A binder for a charged, greasy helical face: worked steps on a MarR family regulator

How does a small protein hold a surface where greasy patches lie among charged side chains? Nonpolar groups must be covered by nonpolar groups, and each charge needs an opposite charge or a hydrogen-bonding partner. The target here is a MarR family transcriptional regulator from Bacillota, a member of a family of bacterial DNA-binding proteins; the binder is a 69-residue minibinder. Structures and binding outcomes alike are a prediction model's reasonable guesses, and nothing here has been measured.

Target sequence: MDFHSKDVNDIFANLDKKVGIVFRHQMLMSVYQSIPRDYDLGFFMSEVEIHALGFIQKEPGMTAKRLGQLTYRTKGTISSMLSHLEKEGFLEQRINPENMRERRLYLTSKGEFVCEQHDAFDRRTTYNYLMEAAKHCTLEEINGFFKVTHYRSEYFEKVIEEEKAKYSASQKKAKQSDD

Starting binder sequence: MSKKKLNPESRKFFREQGKELIAELKVREEKLKKAGKERAEALFNTEQNIRELEATLKQIDEEDAEDAA

Predicted complex (target, then binder):
Amino acid sequence: MDFHSKDVNDIFANLDKKVGIVFRHQMLMSVYQSIPRDYDLGFFMSEVEIHALGFIQKEPGMTAKRLGQLTYRTKGTISSMLSHLEKEGFLEQRINPENMRERRLYLTSKGEFVCEQHDAFDRRTTYNYLMEAAKHCTLEEINGFFKVTHYRSEYFEKVIEEEKAKYSASQKKAKQSDD
Amino acid sequence: MSKKKLNPESRKFFREQGKELIAELKVREEKLKKAGKERAEALFNTEQNIRELEATLKQIDEEDAEDAA
């Protein structure tokens, strides 16, 4: 899509194509984040795995439940990933002395290495793709994207919570009817 | 990658950010050297990333020189 003055100055000009751009970006990023790559580590990991380690780095001692909430993933998916990461030596699961039924997550030195390397890789990658964008966009337009993305994410976090509640309520109502 | 030039304002911004990133990578490089042989591939990659950023900064400087002419 070519961005003419009309497209920039009228938010709703070519809106179907603009929405399509956002959707395509979301699909591409989903694929990108799931592909195992070497993030300057000397071995391959998926970005999903590394991001999980990153959350643990920022909040040592978090629970698997907390991690699932932060990553929007099911308990089973998180449990399987944590078992794999622990087996590979990136993290440890320790019994919570205040609640013996709960395990808390901590990075090993190998897990810390992964997070440090990914941080440097991510900053370099961001530098590169923003510089490519700056050949076509002003710095103001680039910052505008981050601002819009922030508030769009807040909007959909609330919508997701509301839609889950509606579906849960509809399932309880359907179950009562069947009983 | 596009062969299109950055505008002067963007060149100034990415020059400054590139220098900061190189400085951080050099700190990382020293940490990897101290970690010894088990981090050899990560060290090599970090060194190459610095070289690539230095080449990018050189390209930005060349674009400034072209505009000044």

The site is mostly helical. Target Tyr127, Leu130, Met131 and Ala134 form a greasy stretch, Arg123 and Arg124 bring positive charge, and a loop carries Asp38 and Asp40. In the starting model, the binder's N-terminal loop lies near target Lys135, helix 1 runs along the greasy stretch and the arginines, and helix 2 reaches the acidic loop.

What happens when F14L, in helix 1, is combined with N45Q, in helix 2?
Prediction: the pair is inferior by the score, so the start remains the best design so far. Phe14 covers target Tyr127, Leu130, Met131 and Ala134, while Asn45 rests on Asp40. The variant has no reliable placement. Leucine probably fills the greasy patch less well than an aromatic ring.

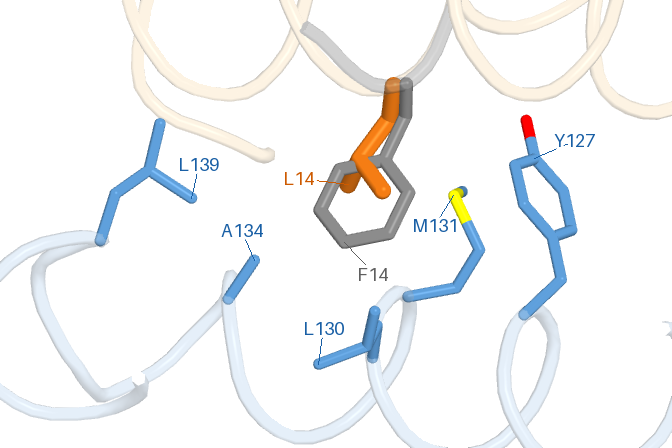
F14L in close-up, with the old side chain gray, the new one orange and target Tyr127, Leu130, Met131, Ala134 and Leu139 blue. Dashes in these pictures mark polar contacts in a single prediction; the text follows the consensus of the predictions, so the two can differ.

What do K5L, in the N-terminal loop, and A42R, in helix 2, do together?
Prediction: this variant is expected to be a weaker binder, and the edits are dropped. Lys5 only grazes target Lys135, but Ala42 sits against Phe113. The new contacts cannot be read with confidence; a long, charged arginine may simply be too big for alanine's place.

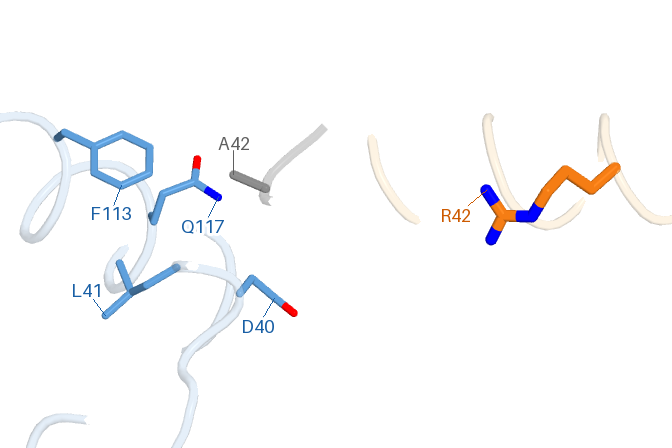
A42R laid onto the earlier design's pose, near target Asp40, Leu41, Phe113 and Gln117.

Does adding a methyl with S10T and a hydroxyl with F14Y, both in helix 1, help?
Prediction: no, the result is inferior by the score and the best design so far stands. Ser10 has only slight contact with target Ala134 and Leu139, whereas Phe14 is central. The variant's pose is uncertain. Tyrosine keeps the ring, but its polar hydroxyl may suit this greasy patch poorly.

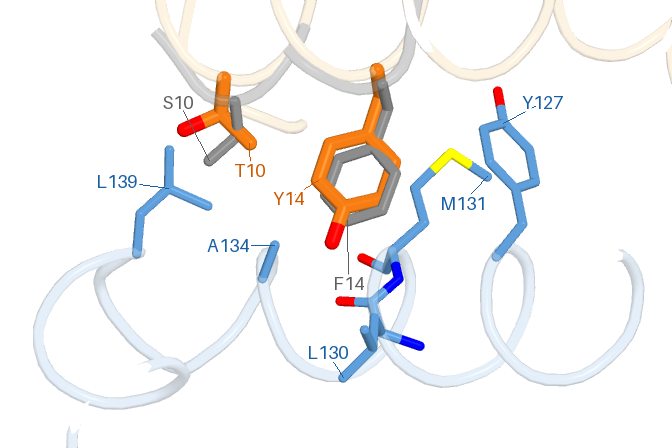
F14Y and S10T beside target Tyr127, Leu130, Met131, Ala134 and Leu139.

What if L32N, in helix 1, is paired with I60F, in helix 2?
Prediction: the pair is superior by the score and becomes the best design so far. Leu32 and Ile60 both had marginal contacts. Now Asn32 hydrogen-bonds to target Gln117, and Phe60 rests on Met131. Polar meeting polar and greasy meeting greasy is a likely reason, though the two shares cannot be separated.

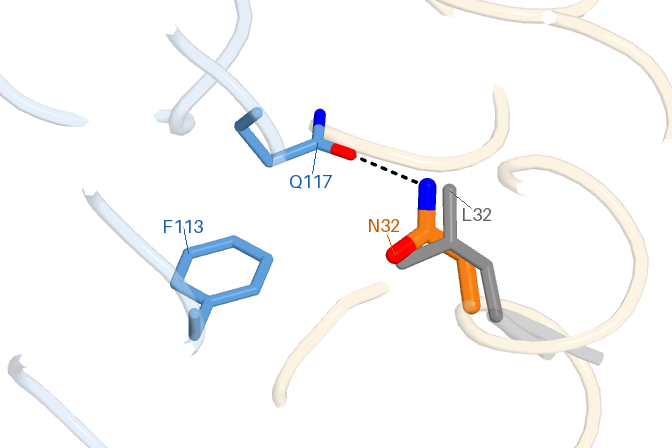
L32N beside target Phe113 and Gln117.

How does the binder take L6Y, in the N-terminal loop, with F13L, in helix 1?
Prediction: it is expected to be a much weaker binder, and neither edit is kept. Leu6 covers target Met131, Ala134 and the Lys135 side chain; Phe13 lies on Leu139. No dependable pose emerges, so the contacts do not show which edit costs more.

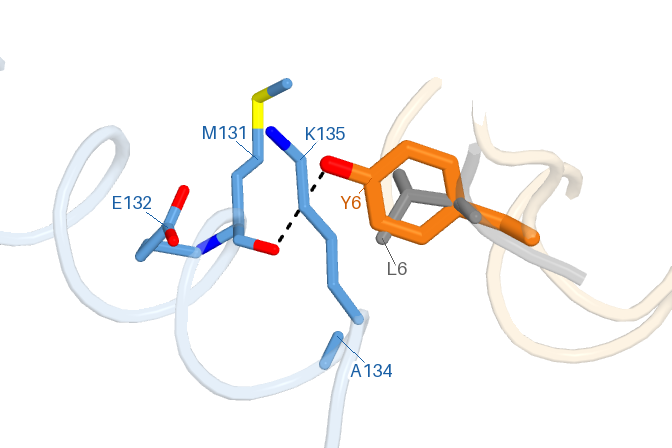
L6Y beside target Met131, Glu132, Ala134 and Lys135.

What follows from K4I, in the loop, F14H and E24V, in helix 1, and A42G, in helix 2?
Prediction: the set is far inferior by the score, leaving the best design so far in place. Lys4 had a side-chain hydrogen bond to the backbone of target Lys135, and Glu24 a salt bridge with Arg123. The variant is not placed reliably. Valine cannot replace glutamate's charge, a plausible part of the loss.

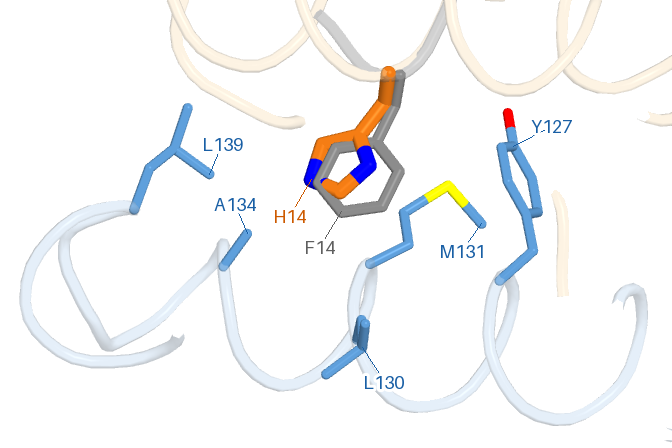
F14H laid onto the earlier design's pose, near target Tyr127, Leu130, Met131, Ala134 and Leu139.

Can L6N, in the loop, F14Y and L21M, in helix 1, and N49F, in helix 2, work together?
Prediction: they are expected to give a much weaker binder, and all four are set aside. Leu21 lies along target Arg123, Arg124 and Tyr127, and Asn49 hydrogen-bonds to Asp40. The new arrangement is unresolved. Phenylalanine's side chain cannot make that hydrogen bond, which may contribute.

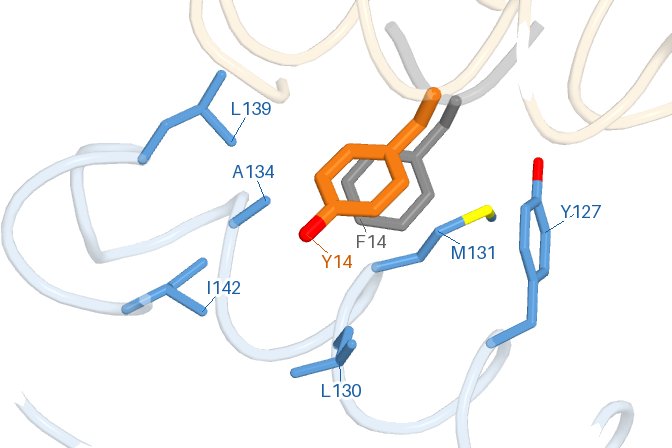
F14Y beside target Tyr127, Leu130, Met131, Ala134, Leu139 and Ile142.

What do two new acids do, K4D in the loop and N49E in helix 2?
Prediction: the variant is far inferior by the score, and the earlier design is retained. Lys4 loses its amine, and Asn49 its neutral side chain beside target Asp40 and Arg124. The model does not settle on a pose. Repulsion between Glu49 and Asp40 is one likely cost.

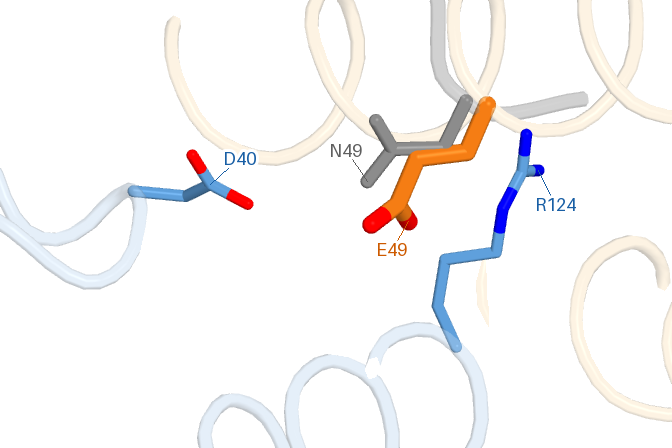
N49E beside target Asp40 and Arg124.

Is there room for L6D, in the loop, and N32P, in helix 1?
Prediction: this is expected to be a much weaker binder, so Leu6 and Asn32 stay. Leu6 covers target Met131, Ala134 and Lys135, and Asn32 hydrogen-bonds to Gln117. Confidence in the new pose is lacking. Proline tends to disrupt helices, which may matter here, though L6D could also be to blame.

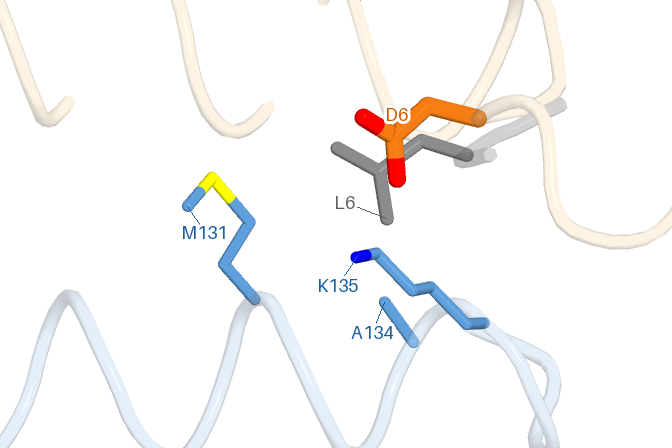
L6D beside target Met131, Ala134 and Lys135.

What do two tyrosines bring, R39Y in the loop between the helices and N45Y in helix 2?
Prediction: the pair is far superior by the score and becomes the best design so far. Both positions keep their partners: Tyr39 rests on target Phe113, Tyr45 on Asp40. Nearby, Ala42 gains contact with Leu41 and Thr46 a hydrogen bond to Gln117, while Glu24 loses its packing on Arg123 and Lys31 its salt bridge with Glu116. An aromatic partner for Phe113 may help, but the edits are not tested apart.

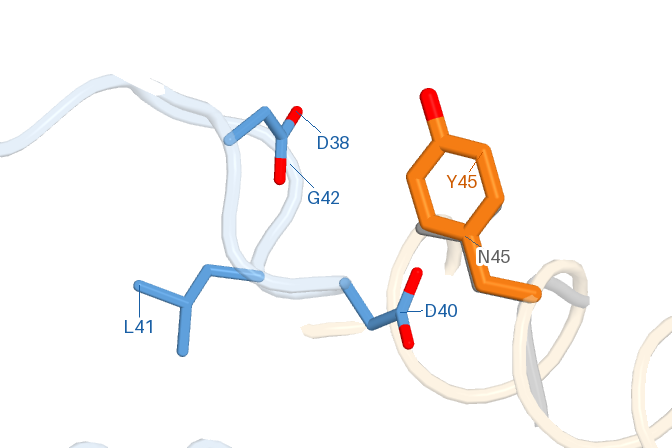
N45Y beside target Asp38, Asp40, Leu41 and Gly42.

Are K4Q, in the loop, and L21M, in helix 1, gentle enough to pass?
Prediction: no, the variant is far inferior by the score, and both edits are discarded. Gln4 trades its bond to the Lys135 backbone for one to target His136, while Met21 still touches Arg123, Arg124 and Tyr127. Lys31 regains its salt bridge with Glu116, but Ala42 loses Leu41 and Thr46 loses Gln117. These shifts only partly explain so large a drop.

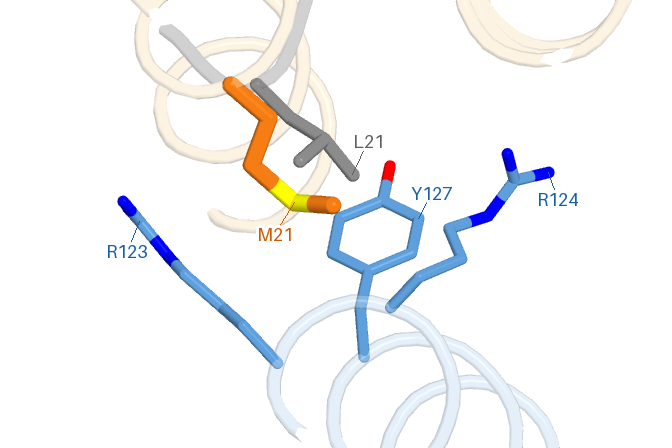
L21M beside target Arg123, Arg124 and Tyr127.

What if R11Q, L25Y and K34A, in helix 1, join E41Q, in helix 2?
Prediction: the set is expected to be a stronger binder and becomes the best design so far. Tyr25 replaces a marginal contact with packing on target Ala120 and Arg124, plus a side-chain hydrogen bond to the Ala120 backbone. Gln41 still packs on Gly42 without glutamate's negative charge near Asp38. Positions 11 and 34 have no steady target contact before or after. Glu52 also gains a salt bridge with Arg124. Tyr25's new contacts are a likely contributor, not a proven one.

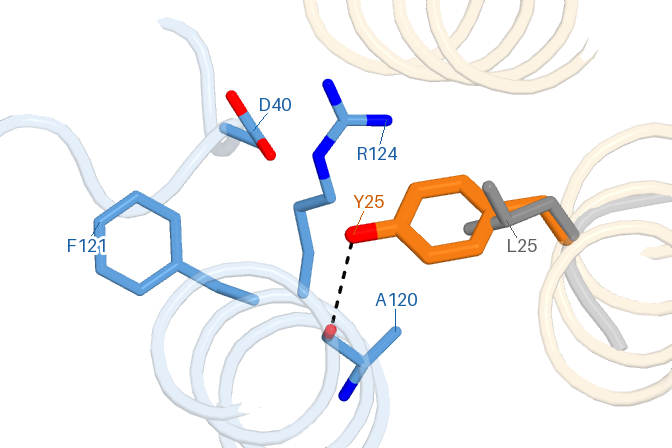
L25Y beside target Asp40, Ala120, Phe121 and Arg124.

How do L6W, in the loop, F14P and L21I, in helix 1, and F60R, in helix 2, fare?
Prediction: far inferior by the score; the best design so far is unchanged. The edits hit three established greasy contacts, plus Phe60, which now only skims target Tyr127 and Met131. The variant's pose is not trustworthy. Proline within helix 1 is a probable problem, but the others may add to it.

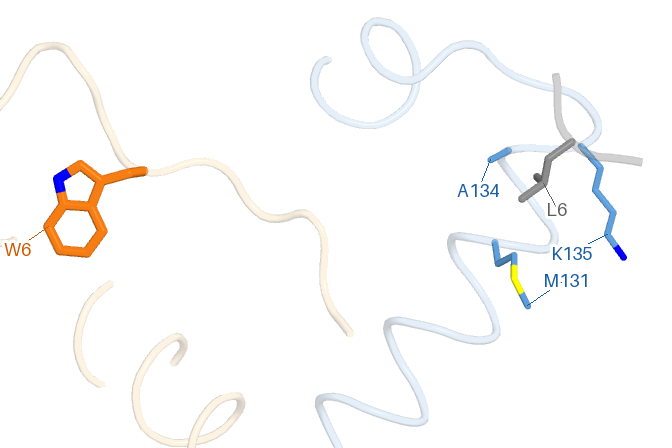
L6W laid onto the earlier design's pose, near target Met131, Ala134 and Lys135.

Do more rings help: L6F in the loop, F13Y and E24F in helix 1, with T46I in helix 2?
Prediction: the variant is expected to be a weaker binder and is not carried forward. Phe6 and Tyr13 keep their predecessors' target contacts. Phe24 packs on Ala120 and Arg123 but gives up the salt bridge, and Ile46 loses the hydrogen bond to Gln117. Lost polar pairing probably outweighs the added greasy surface.

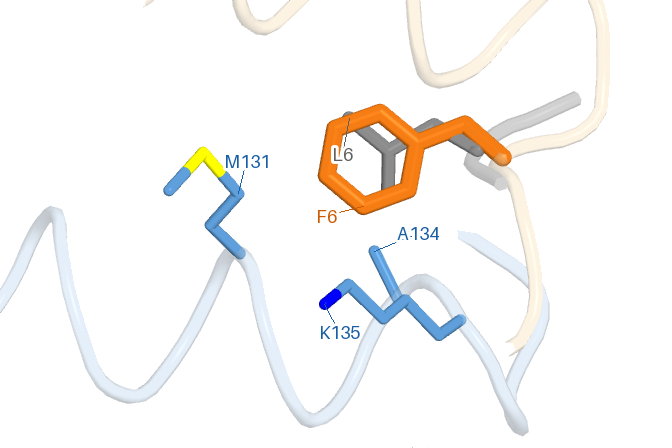
L6F beside target Met131, Ala134 and Lys135.

What do two branched side chains do in helix 1, F14I and Y25V?
Prediction: the pair is far inferior by the score, and the best design so far holds. Ile14 keeps its backbone hydrogen bond to target Tyr127 and most of its packing but loses Ala134; Val25 has no steady contact where Tyr25 had several. Tyr45 gains a hydrogen bond to Asp38, which does not make up the difference. Valine is probably too small, and cannot hydrogen-bond through its side chain.

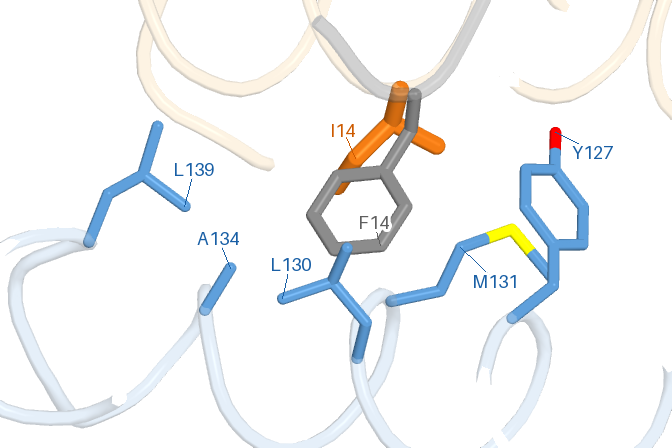
F14I beside target Tyr127, Leu130, Met131, Ala134 and Leu139.

The best design overall is therefore the one carrying L32N, I60F, R39Y, N45Y, R11Q, L25Y, K34A and E41Q, which is far superior to the start by the score.

Final binder sequence: MSKKKLNPESQKFFREQGKELIAEYKVREEKNKAAGKEYAQALFYTEQNIRELEATLKQFDEEDAEDAA

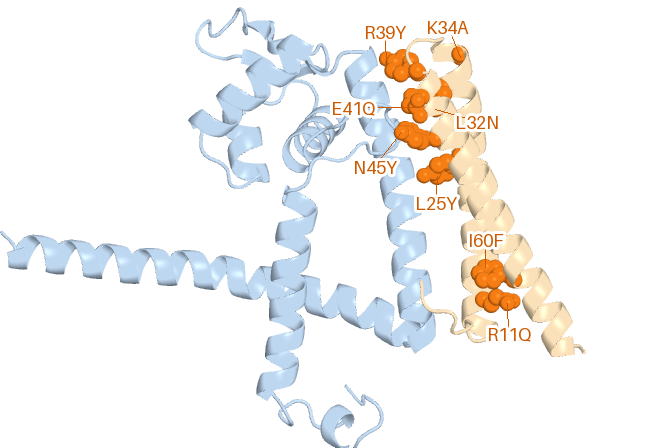
The whole final complex, with the target pale blue, the binder pale orange and the side chains that differ from the start as orange spheres.

What does this target want from a binder? The predictions favor phenylalanine at binder position 14, over target Tyr127, Leu130, Met131 and Ala134; every set that replaces it does worse. They also favor leucine at 6 and 21, and phenylalanine at 13, though retained contacts alone do not guarantee a good result. Around the greasy core, they favor Lys4 at the Lys135 backbone, Glu24 facing Arg123, and Asn49 by Asp40. Tyrosine looks useful at 25, 39 and 45, small alanine at 42, and threonine at 46. What to avoid is proline in helix 1, extra negative charge near the acidic loop, and swaps that give up polar partners for greasy bulk. Since every step combines edits, these are leanings for each position, not isolated effects.